# Mutating a minibinder against a flavin reductase-like protein

The target is a flavin reductase-like domain-containing protein from Actinomycetota, possibly just one domain of it. Its binding site combines helices, strands and loops, with both nonpolar and charged residues.

Target sequence: MEASFDSARFRQVLGHVPTGVVVITGIDSVQQPHGITIGSFVSVSLNPPLVGFFVGNASRSWTHIAQGNGFCVNVLTDEQAELCWRFAKEPEGGMSAQFDGLDWTTSPHGFPVLAGALAMIDCTVESVTPAGDHHFVLGRVQHLAVSESTTDAMVFYQGRVTSVAKNP

Starting 65-residue minibinder: MTEKEEFEAMMKAMEEFWDKYNEILDSEDGDSEKAEKLFQDFKAYLKENFNGSELEDLYHFAFRV

Folding the sequences together gives this model.
């Protein structure tokens, strides 16, 4: 009993861990763009240059992105809350409408790069590994850049989309 | 309701959910059954009001599940 916890306690405790926010973008086998908001993005290795994230086993967005052999990581600024939520839920027009009205370009490896993102990291898929009710996606970095934006990174914390404190 | 207004309502509802959720579980003994009911009610609210078809990515991002 002393070491036991339930899903509610697990969720509550993990909600106290602040995360960055990225949108993982890719293309499917018929060249349609897809994206998914992820809070679990991490740096994994410098040599070789690897990054990673966890995605739920039932994710439709990842199922489409996985049809390609790569993805782009779009690091969101604290001014991009609308993008955060757009790629966290299915838009009214279904998955095909997910990019409607957005300003985006194509990465060197062919994946959407969302306008205004703080940084982009262009990857090929290195591996996908089961991790309980999720998969761990490992990406090999092929290209990366930081924008000249004066905005700060987005933070997600206890249901709040917020920013980095500027002068604690 | 415009897309922006819908999005802002979702952000506010998410903040309110987390505040209530923490309040319930931070109480003297924590009431996991009450917290779980709140969570399930909130998921139903989201499905009804913000996306009718697929919310798995939202649940993973927002609720760590």
């Amino acid at each position: 009993m002393e070491a036991s916890f339930d899903s509610a306690r697990f969720r509550q405790v993990l909600g106290h861990v602040p995360t960055g926010v990225v949108v993982i973008t890719g293309i499917d086998s018929v060249q349609q763009p897809h994206g998914i908001t992820i809070g679990s993005f991490v740096s994994v290795s410098l040599n070789p240059p690897l990054v990673g994230f966890f995605v739920g086993n039932a994710s439709r967005s990842w199922t489409h992105i996985a049809q390609g052999n790569g993805f782009c990581v779009n690091v969101l600024t604290d001014e991009q809350a609308e993008l955060c939520w757009r790629f966290a839920k299915e838009p009214e027009g279904g998955m095909s409408a997910q990019f409607d009205g957005l300003d985006w370009t194509t990465s060197p490896h062919g994946f959407p790069v969302l306008a205004g993102a703080l940084a982009m990291i262009d990857c090929t898929v290195e591996s996908v590994t089961p991790a309980g009710d999720h998969h761990f996606v490992l990406g090999r970095v092929q290209h990366l850049a930081v924008s000249e934006s004066t905005t700060d990174a987005m933070v997600f914390y206890q249901g709040r989309v917020t920013s980095v404190a500027k002068n604690p | 309701m415009t897309e922006k207004e819908e999005f802002e309502a979702m952000m506010k509802a998410m903040e309110e959910f987390w505040d209530k959720y923490n309040e319930i579980l931070d109480s003297e003994d924590g009431d996991s059954e009450k917290a779980e009911k709140l969570f399930q009610d909130f998921k139903a609210y989201l499905k009804e009001n913000f996306n009718g078809s697929e919310l798995e990515d939202l649940y993973h991002f927002a609720f760590r599940v």

All structures here are predicted, and the binding outcomes are computed from them rather than measured. Each variant is built from and compared with the running best, initially the starting design. Residues belong to the binder unless marked as the target's.

## Variant 1

Problem: Met10 touches target Trp85, Asp26 hydrogen-bonds to target Gln12, Glu54 pairs with target Arg60, and Asp57 bonds to target Ser59 and Ser61. What do M10V, D26N, E54G and D57Q do?

Solution: Predicted binding is essentially unchanged. Val10 and Asn26 keep the old contacts, while Gly54 and Gln57 hydrogen-bond to target Glu90, perhaps offsetting the lost bonds.

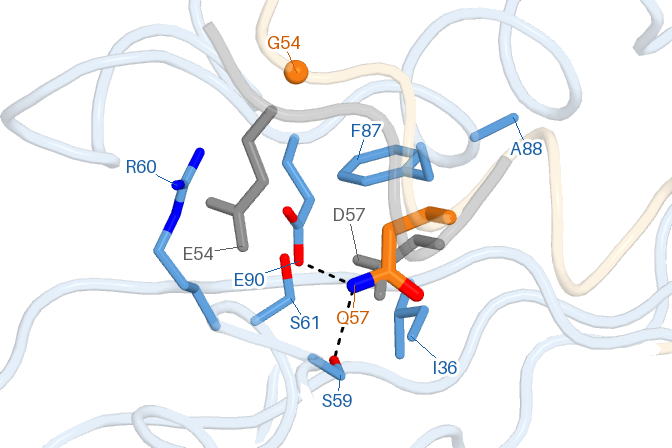
D57Q and E54G near target Arg60 and Glu90, with old side chains gray, new ones orange and target residues blue. Here and below, any dashes link polar atoms that lie close in one sampled model; the description keeps to bonds found in a majority of the models.

## Variant 2

Problem: Glu3 pairs with target Arg86, Ala35 grazes target Ala8, Asp57 bonds to target serines, and Arg64 to target Val17's backbone. How do E3Q, A35L, D57L and R64F fare?

Solution: The variant ranks far worse and cannot be placed reliably. Losing several polar interactions together may be responsible.

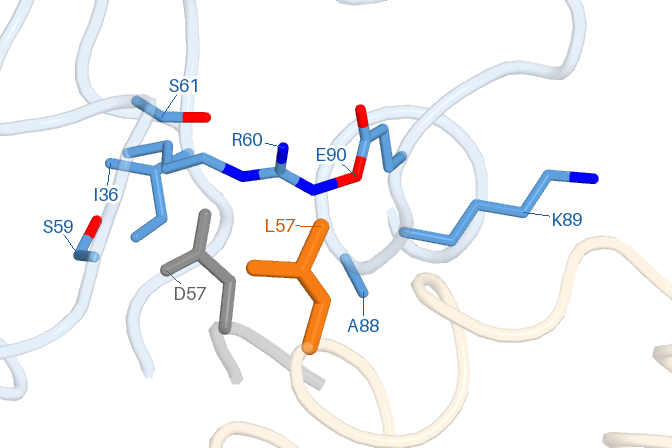
D57L near target Ile36, Ser59 and Ser61.

## Variant 3

Problem: Met14, Ser32 and Phe39 meet target Gly159, Asp6 and Arg11 respectively; Phe50 has no consistent partner. What follows M14R, S32T, F39W and F50Y?

Solution: Predicted affinity is much lower, with no dependable binding mode. The larger side chains might crowd the interface or the binder's core.

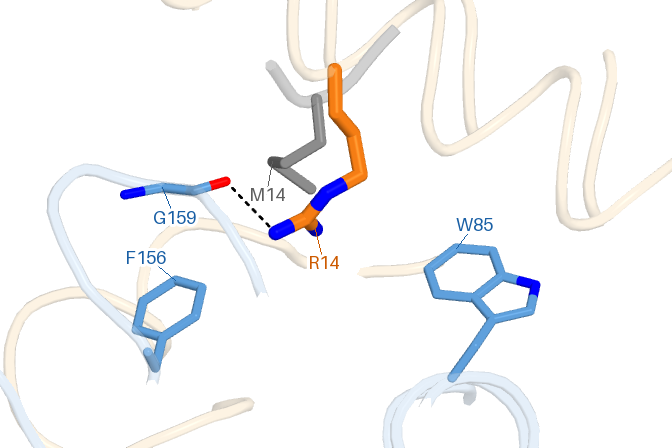
M14R near target Trp85, Phe156 and Gly159.

## Variant 4

Problem: Met10 touches target Trp85, Trp18 target Arg11 and Gly15, and Leu25 target Ala8 and Gln12; Ala62 grazes target Phe156. What about M10I, W18Y, L25V and A62K?

Solution: Predicted binding is greatly reduced, and the binder's position is uncertain. Losing tryptophan's broad ring is one possible cause.

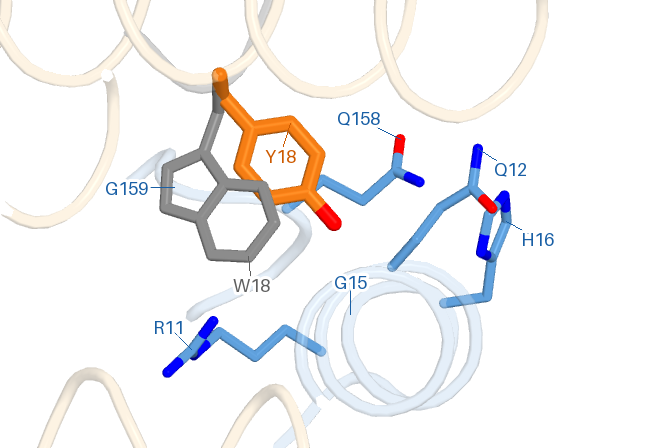
W18Y near target Arg11, Gly15 and Gln158.

## Variant 5

Problem: Leu25, Glu54, Asp57 and Arg64 rest against target Ala8, Arg60, Ile36 and Leu14 respectively. How do L25D, E54Q, D57Q and R64Y compare?

Solution: This combination ranks far worse, leaving no trustworthy contacts to inspect. A charge in Leu25's packing position may contribute.

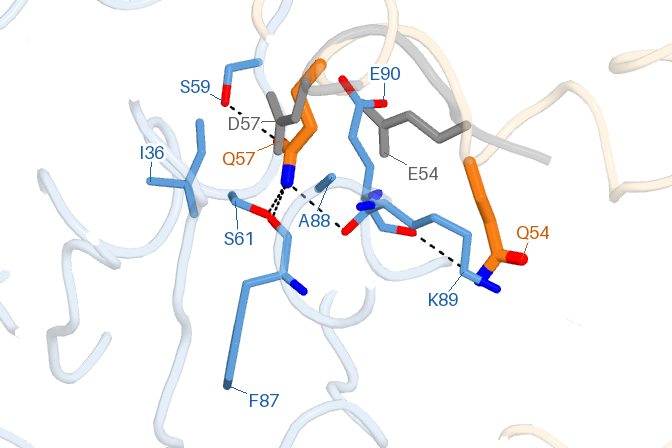
D57Q and E54Q near target Ile36, Ser61 and Glu90.

## Variant 6

Problem: Asp19 pairs with target Arg160, Leu25 touches target Ala8, Phe61 target Val21, Thr37, Cys84 and Phe156, and Arg64 target Leu14. What happens with D19E, L25I, F61I and R64E?

Solution: Predicted affinity is lower. The binder shifts, Glu19 loses the salt bridge, and Ile61 touches only target Thr19. Glu64 sits near target Asp133, which probably repels it.

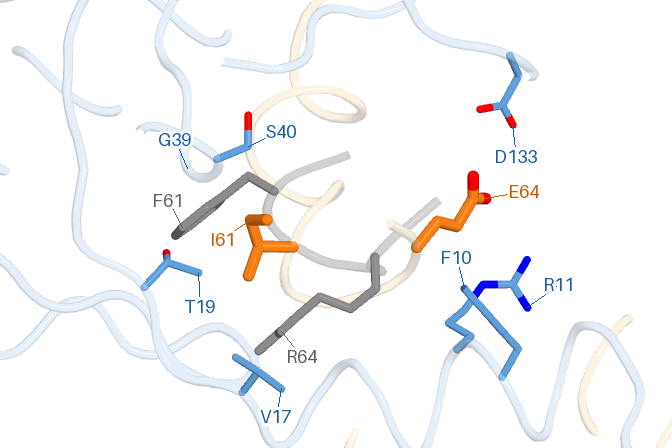
F61I and R64E near target Thr19 and Asp133, with the old binder overlaid on the new pose.

## Variant 7

Problem: Asp19 and Glu54 pair with target arginines, Leu25 touches target Gln12, and Ala62 grazes target Phe156. What do D19G, L25S, E54Y and A62T bring?

Solution: Predicted binding is sharply reduced, and no clear placement emerges. Glycine and serine may loosen the binder's first helix.

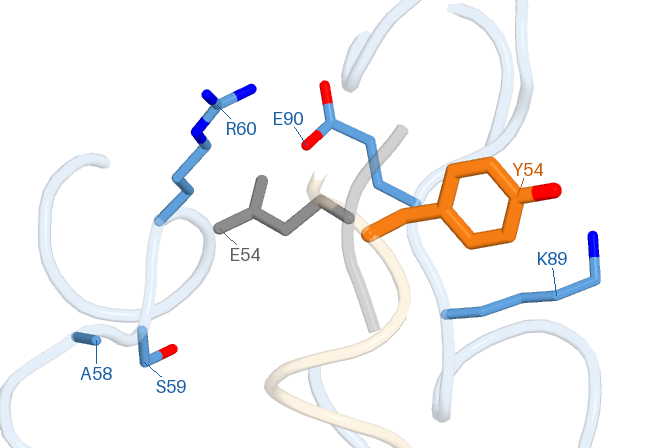
E54Y near target Arg60, Lys89 and Glu90.

## Variant 8

Problem: Glu3 pairs with target Arg86, while Leu58, Phe63 and Arg64 touch target Trp85, Arg11 and Leu14 respectively. How do E3L, L58F, F63L and R64K fare?

Solution: The variant ranks better and becomes the running best. Leu3 lies against target Glu82, Trp85 and Arg86, and Phe58 spans target Trp85, Ala88 and Phe156. Leu63's backbone bonds to target Arg11, and Lys64 adds contact with target Arg11 and Gly15. Broader nonpolar packing plausibly helps, though no mutation is isolated.

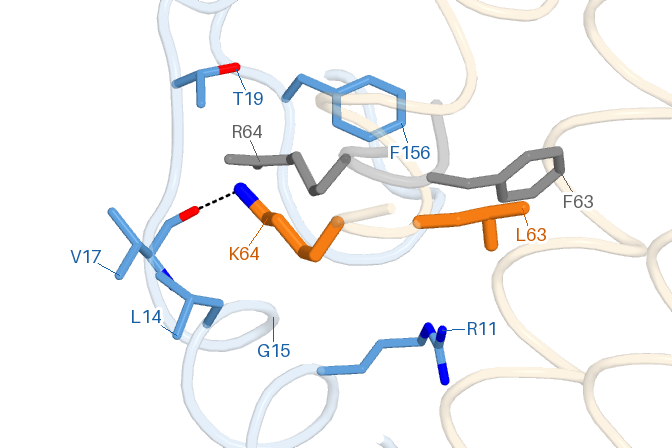
R64K and F63L near target Arg11, Leu14 and Val17.

## Variant 9

Problem: In the third helix, Glu54 pairs with target Arg60, and Asp57 now bonds to target Gly56's backbone. What do E54Q and D57E do?

Solution: The variant ranks about the same and is not kept. Gln54 hydrogen-bonds to the backbones of target Gly35 and Phe87, and Glu57 reaches target His134. These gains may merely balance the lost salt bridge.

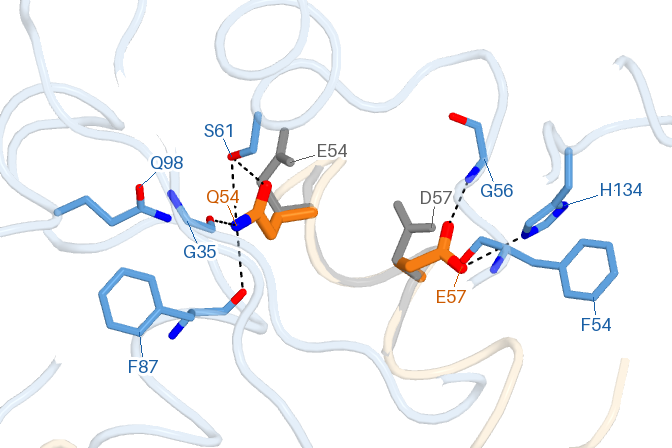
E54Q and D57E near target Gly35, Phe87 and His134.

## Variant 10

Problem: Met14 lies against target Gly159, and Ser53 hydrogen-bonds to target Arg60. What follows M14N and S53E?

Solution: Predicted binding is reduced. Asn14 touches target Trp85 and bonds to target Gly159's backbone, but Glu53 finds no stable partner and Glu6 loses target Trp85. A short polar residue may fill methionine's space poorly.

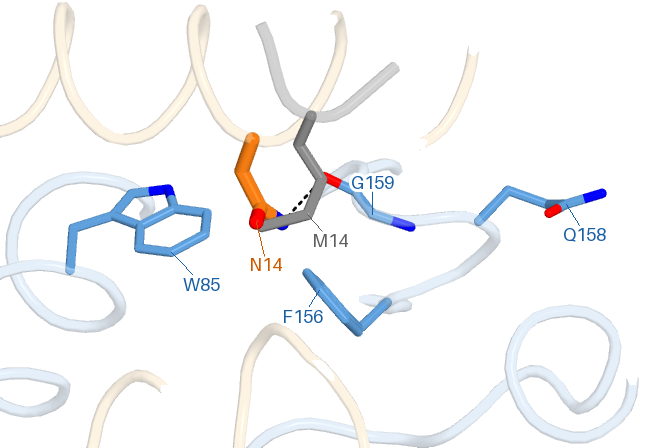
M14N near target Trp85 and Gly159.

## Variant 11

Problem: Phe39 touches target Arg11, Leu55 and Phe58 target Trp85, and Phe61 target Thr37 through Gly39. What about F39H, L55K, F58Y and F61Q?

Solution: Predicted affinity is far lower. His39 retains target Arg11, but Lys55 and Gln61 hardly reach the target, and Tyr58 moves toward target Lys89 and Glu90. Added polarity probably disrupts the third helix's hydrophobic face.

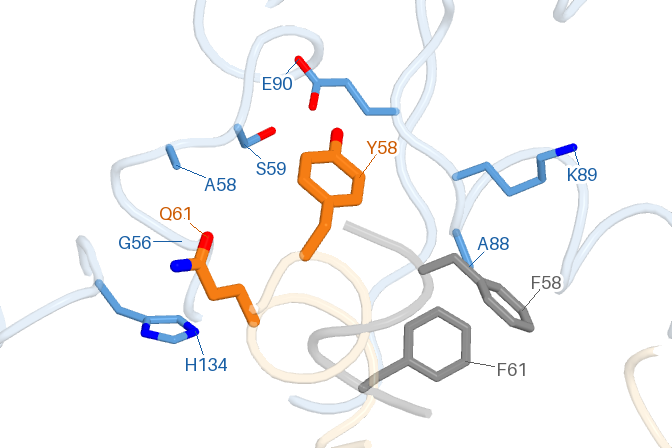
F61Q and F58Y near target Ala88, Glu90 and His134, with the old binder overlaid on the new pose.

## Variant 12

Problem: Phe7 nestles among target Ala81, Cys84, Trp85 and Val161, Glu15 touches target Arg160, and Phe58 and Ala62 meet target Phe156. How do F7I, E15D, F58L and A62M compare?

Solution: The variant ranks far worse. Asp15 pairs with target Arg160, but Ile7 reaches only target Glu82 and Trp85, and neither Leu58 nor Met62 touches target Phe156. Losing both aromatic rings is a likely cause.

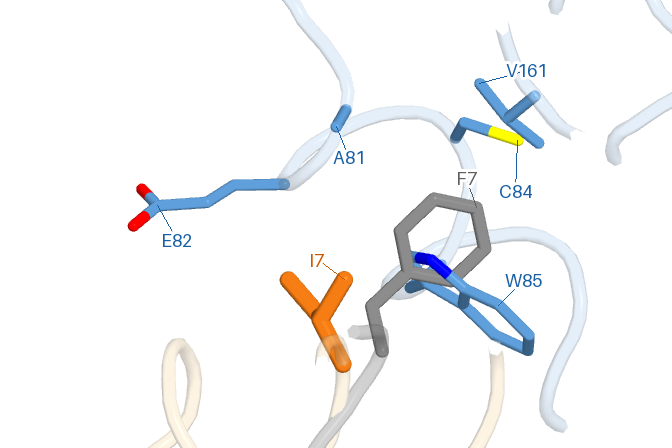
F7I near target Ala81, Cys84 and Trp85.

## Variant 13

Problem: Asn51 grazes target Lys89 and Glu90, Ser53 and Glu54 engage target Arg60, and Asp57 bonds to target Gly56. What happens with N51G, S53E, E54Q and D57E?

Solution: Predicted binding is improved, and all four mutations carry forward. Gly51 makes no lasting contact, Glu53 touches target Arg60, Gln54 bonds to target Gly35 and Phe87, and Glu57 keeps target Gly56. E54Q with D57E was neutral in variant 9, so the gain seems to need N51G, S53E or both; glycine might ease the loop before the third helix.

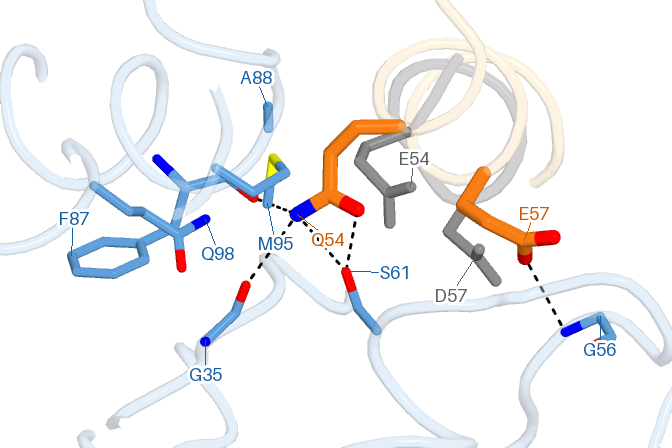
E54Q and D57E near target Gly35, Gly56 and Phe87.

## Variant 14

Problem: Glu53 touches target Arg60, and Phe61 covers target Thr37 through Gly39. What do E53D and F61I bring?

Solution: Predicted affinity is lower. Asp53 gains a salt bridge to target Arg60, and Ile61 keeps the old partners and adds target Phe156, so the contacts do not explain the loss. Isoleucine may fill the space less well than a ring.

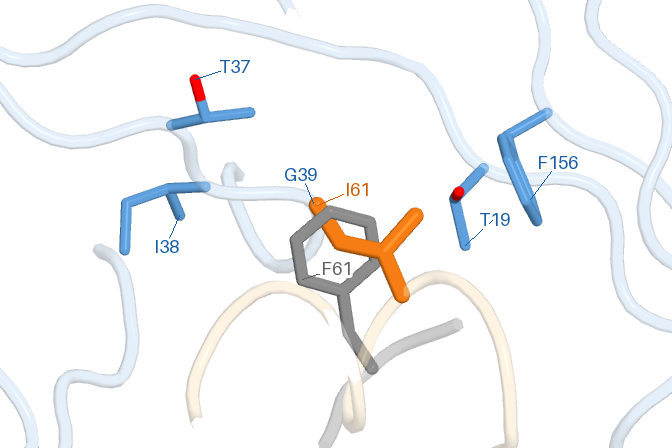
F61I near target Thr37, Ile38 and Phe156.

## Variant 15

Problem: Leu25 touches target Ala8 and Gln12, and Gln54 bonds to target Gly35, Ser61 and Phe87. How do L25F and Q54N fare?

Solution: The pair ranks worse. Asn54 keeps the same partners and Phe25 adds target Arg9, but Asp26 loses its bond to target Gln12. Extra bulk at 25 or shorter reach at 54 could be responsible.

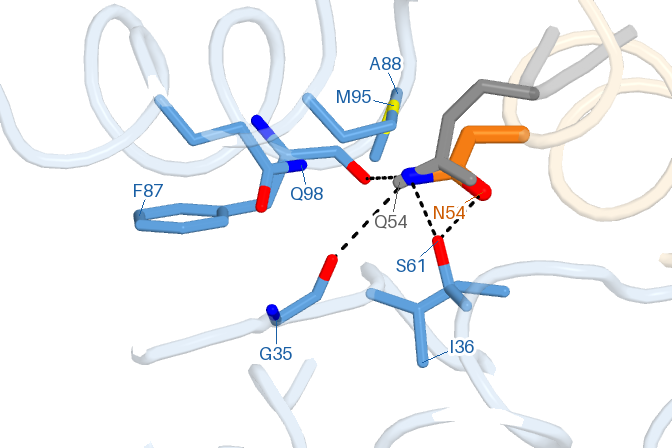
Q54N near target Gly35, Ser61 and Phe87.

## Variant 16

Problem: Glu6 and Leu55 engage target Trp85 and Lys89, Ser32 bonds to target Asp6, and Phe39 touches target Arg11. What follows E6L, S32D, F39L and L55M?

Solution: Predicted binding is greatly reduced. Leu39 still meets target Arg11, but Leu6 disengages, Met55 loses target Trp85, and Asp32 sits near target Asp6. Lost packing and charge repulsion probably both contribute.

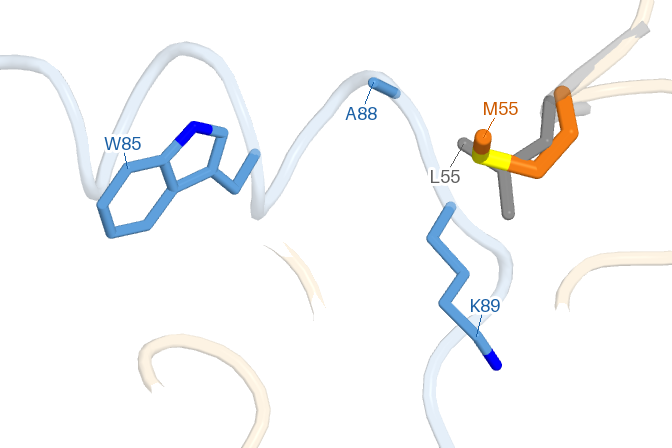
L55M near target Trp85, Ala88 and Lys89.

## Variant 17

Problem: Met10 rests on target Trp85, which Tyr59 only brushes. What do M10V and Y59L do?

Solution: Predicted affinity is higher, and both mutations are kept. Val10 still touches target Trp85, Leu59 has no regular target partner, and Glu53 gains contacts with target Ala58 through Arg60. The smaller side chains may let the helices settle differently, but M10V also appeared in neutral variant 1, and neither mutation can be credited alone.

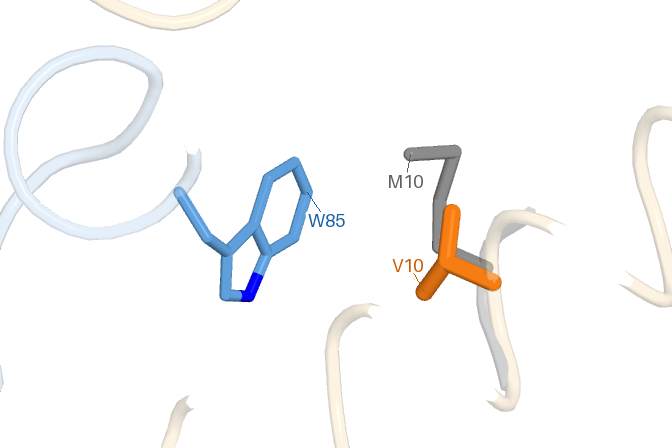
M10V beside target Trp85.

## What the target wants

Variant 17 is the overall best and ranks far better than the start, with a confidently predicted interface. It carries E3L, M10V, N51G, S53E, E54Q, D57E, L58F, Y59L, F63L and R64K.

Final sequence: MTLKEEFEAVMKAMEEFWDKYNEILDSEDGDSEKAEKLFQDFKAYLKENFGGEQLEEFLHFALKV

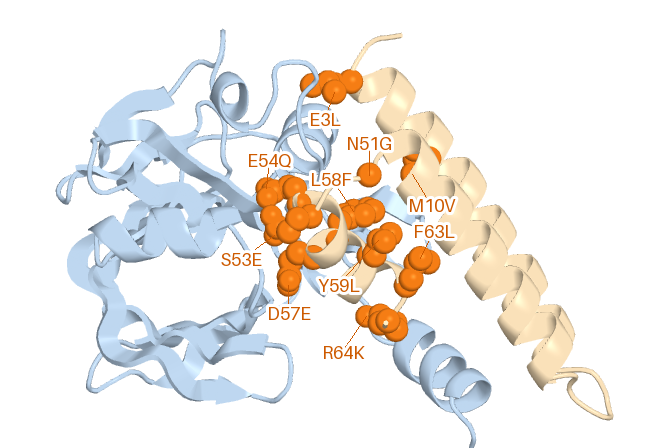
The final complex, with the target pale blue, the binder pale orange and side chains that differ from the start as orange spheres.

The predictions favor a hydrophobic face around target Trp85 and Phe156: phenylalanine at binder positions 7, 58 and 61, supported by Val10, Met14, Leu55 and a small Ala62. Trp18, Tyr21 and Leu25 cover the target helix bearing Arg11.

Around that face, they favor polar side chains with matching partners: Glu6 for target Trp85 and Lys89, Ser32 for target Asp6, and Glu53, Gln54, Glu57 and Lys64 for the target's backbone.

They disfavor replacing those phenylalanines with aliphatic or polar residues, making the hydrophobic face polar, and placing acids near target Asp6 or Asp133. Because every variant combines mutations, these preferences for individual positions remain inferences.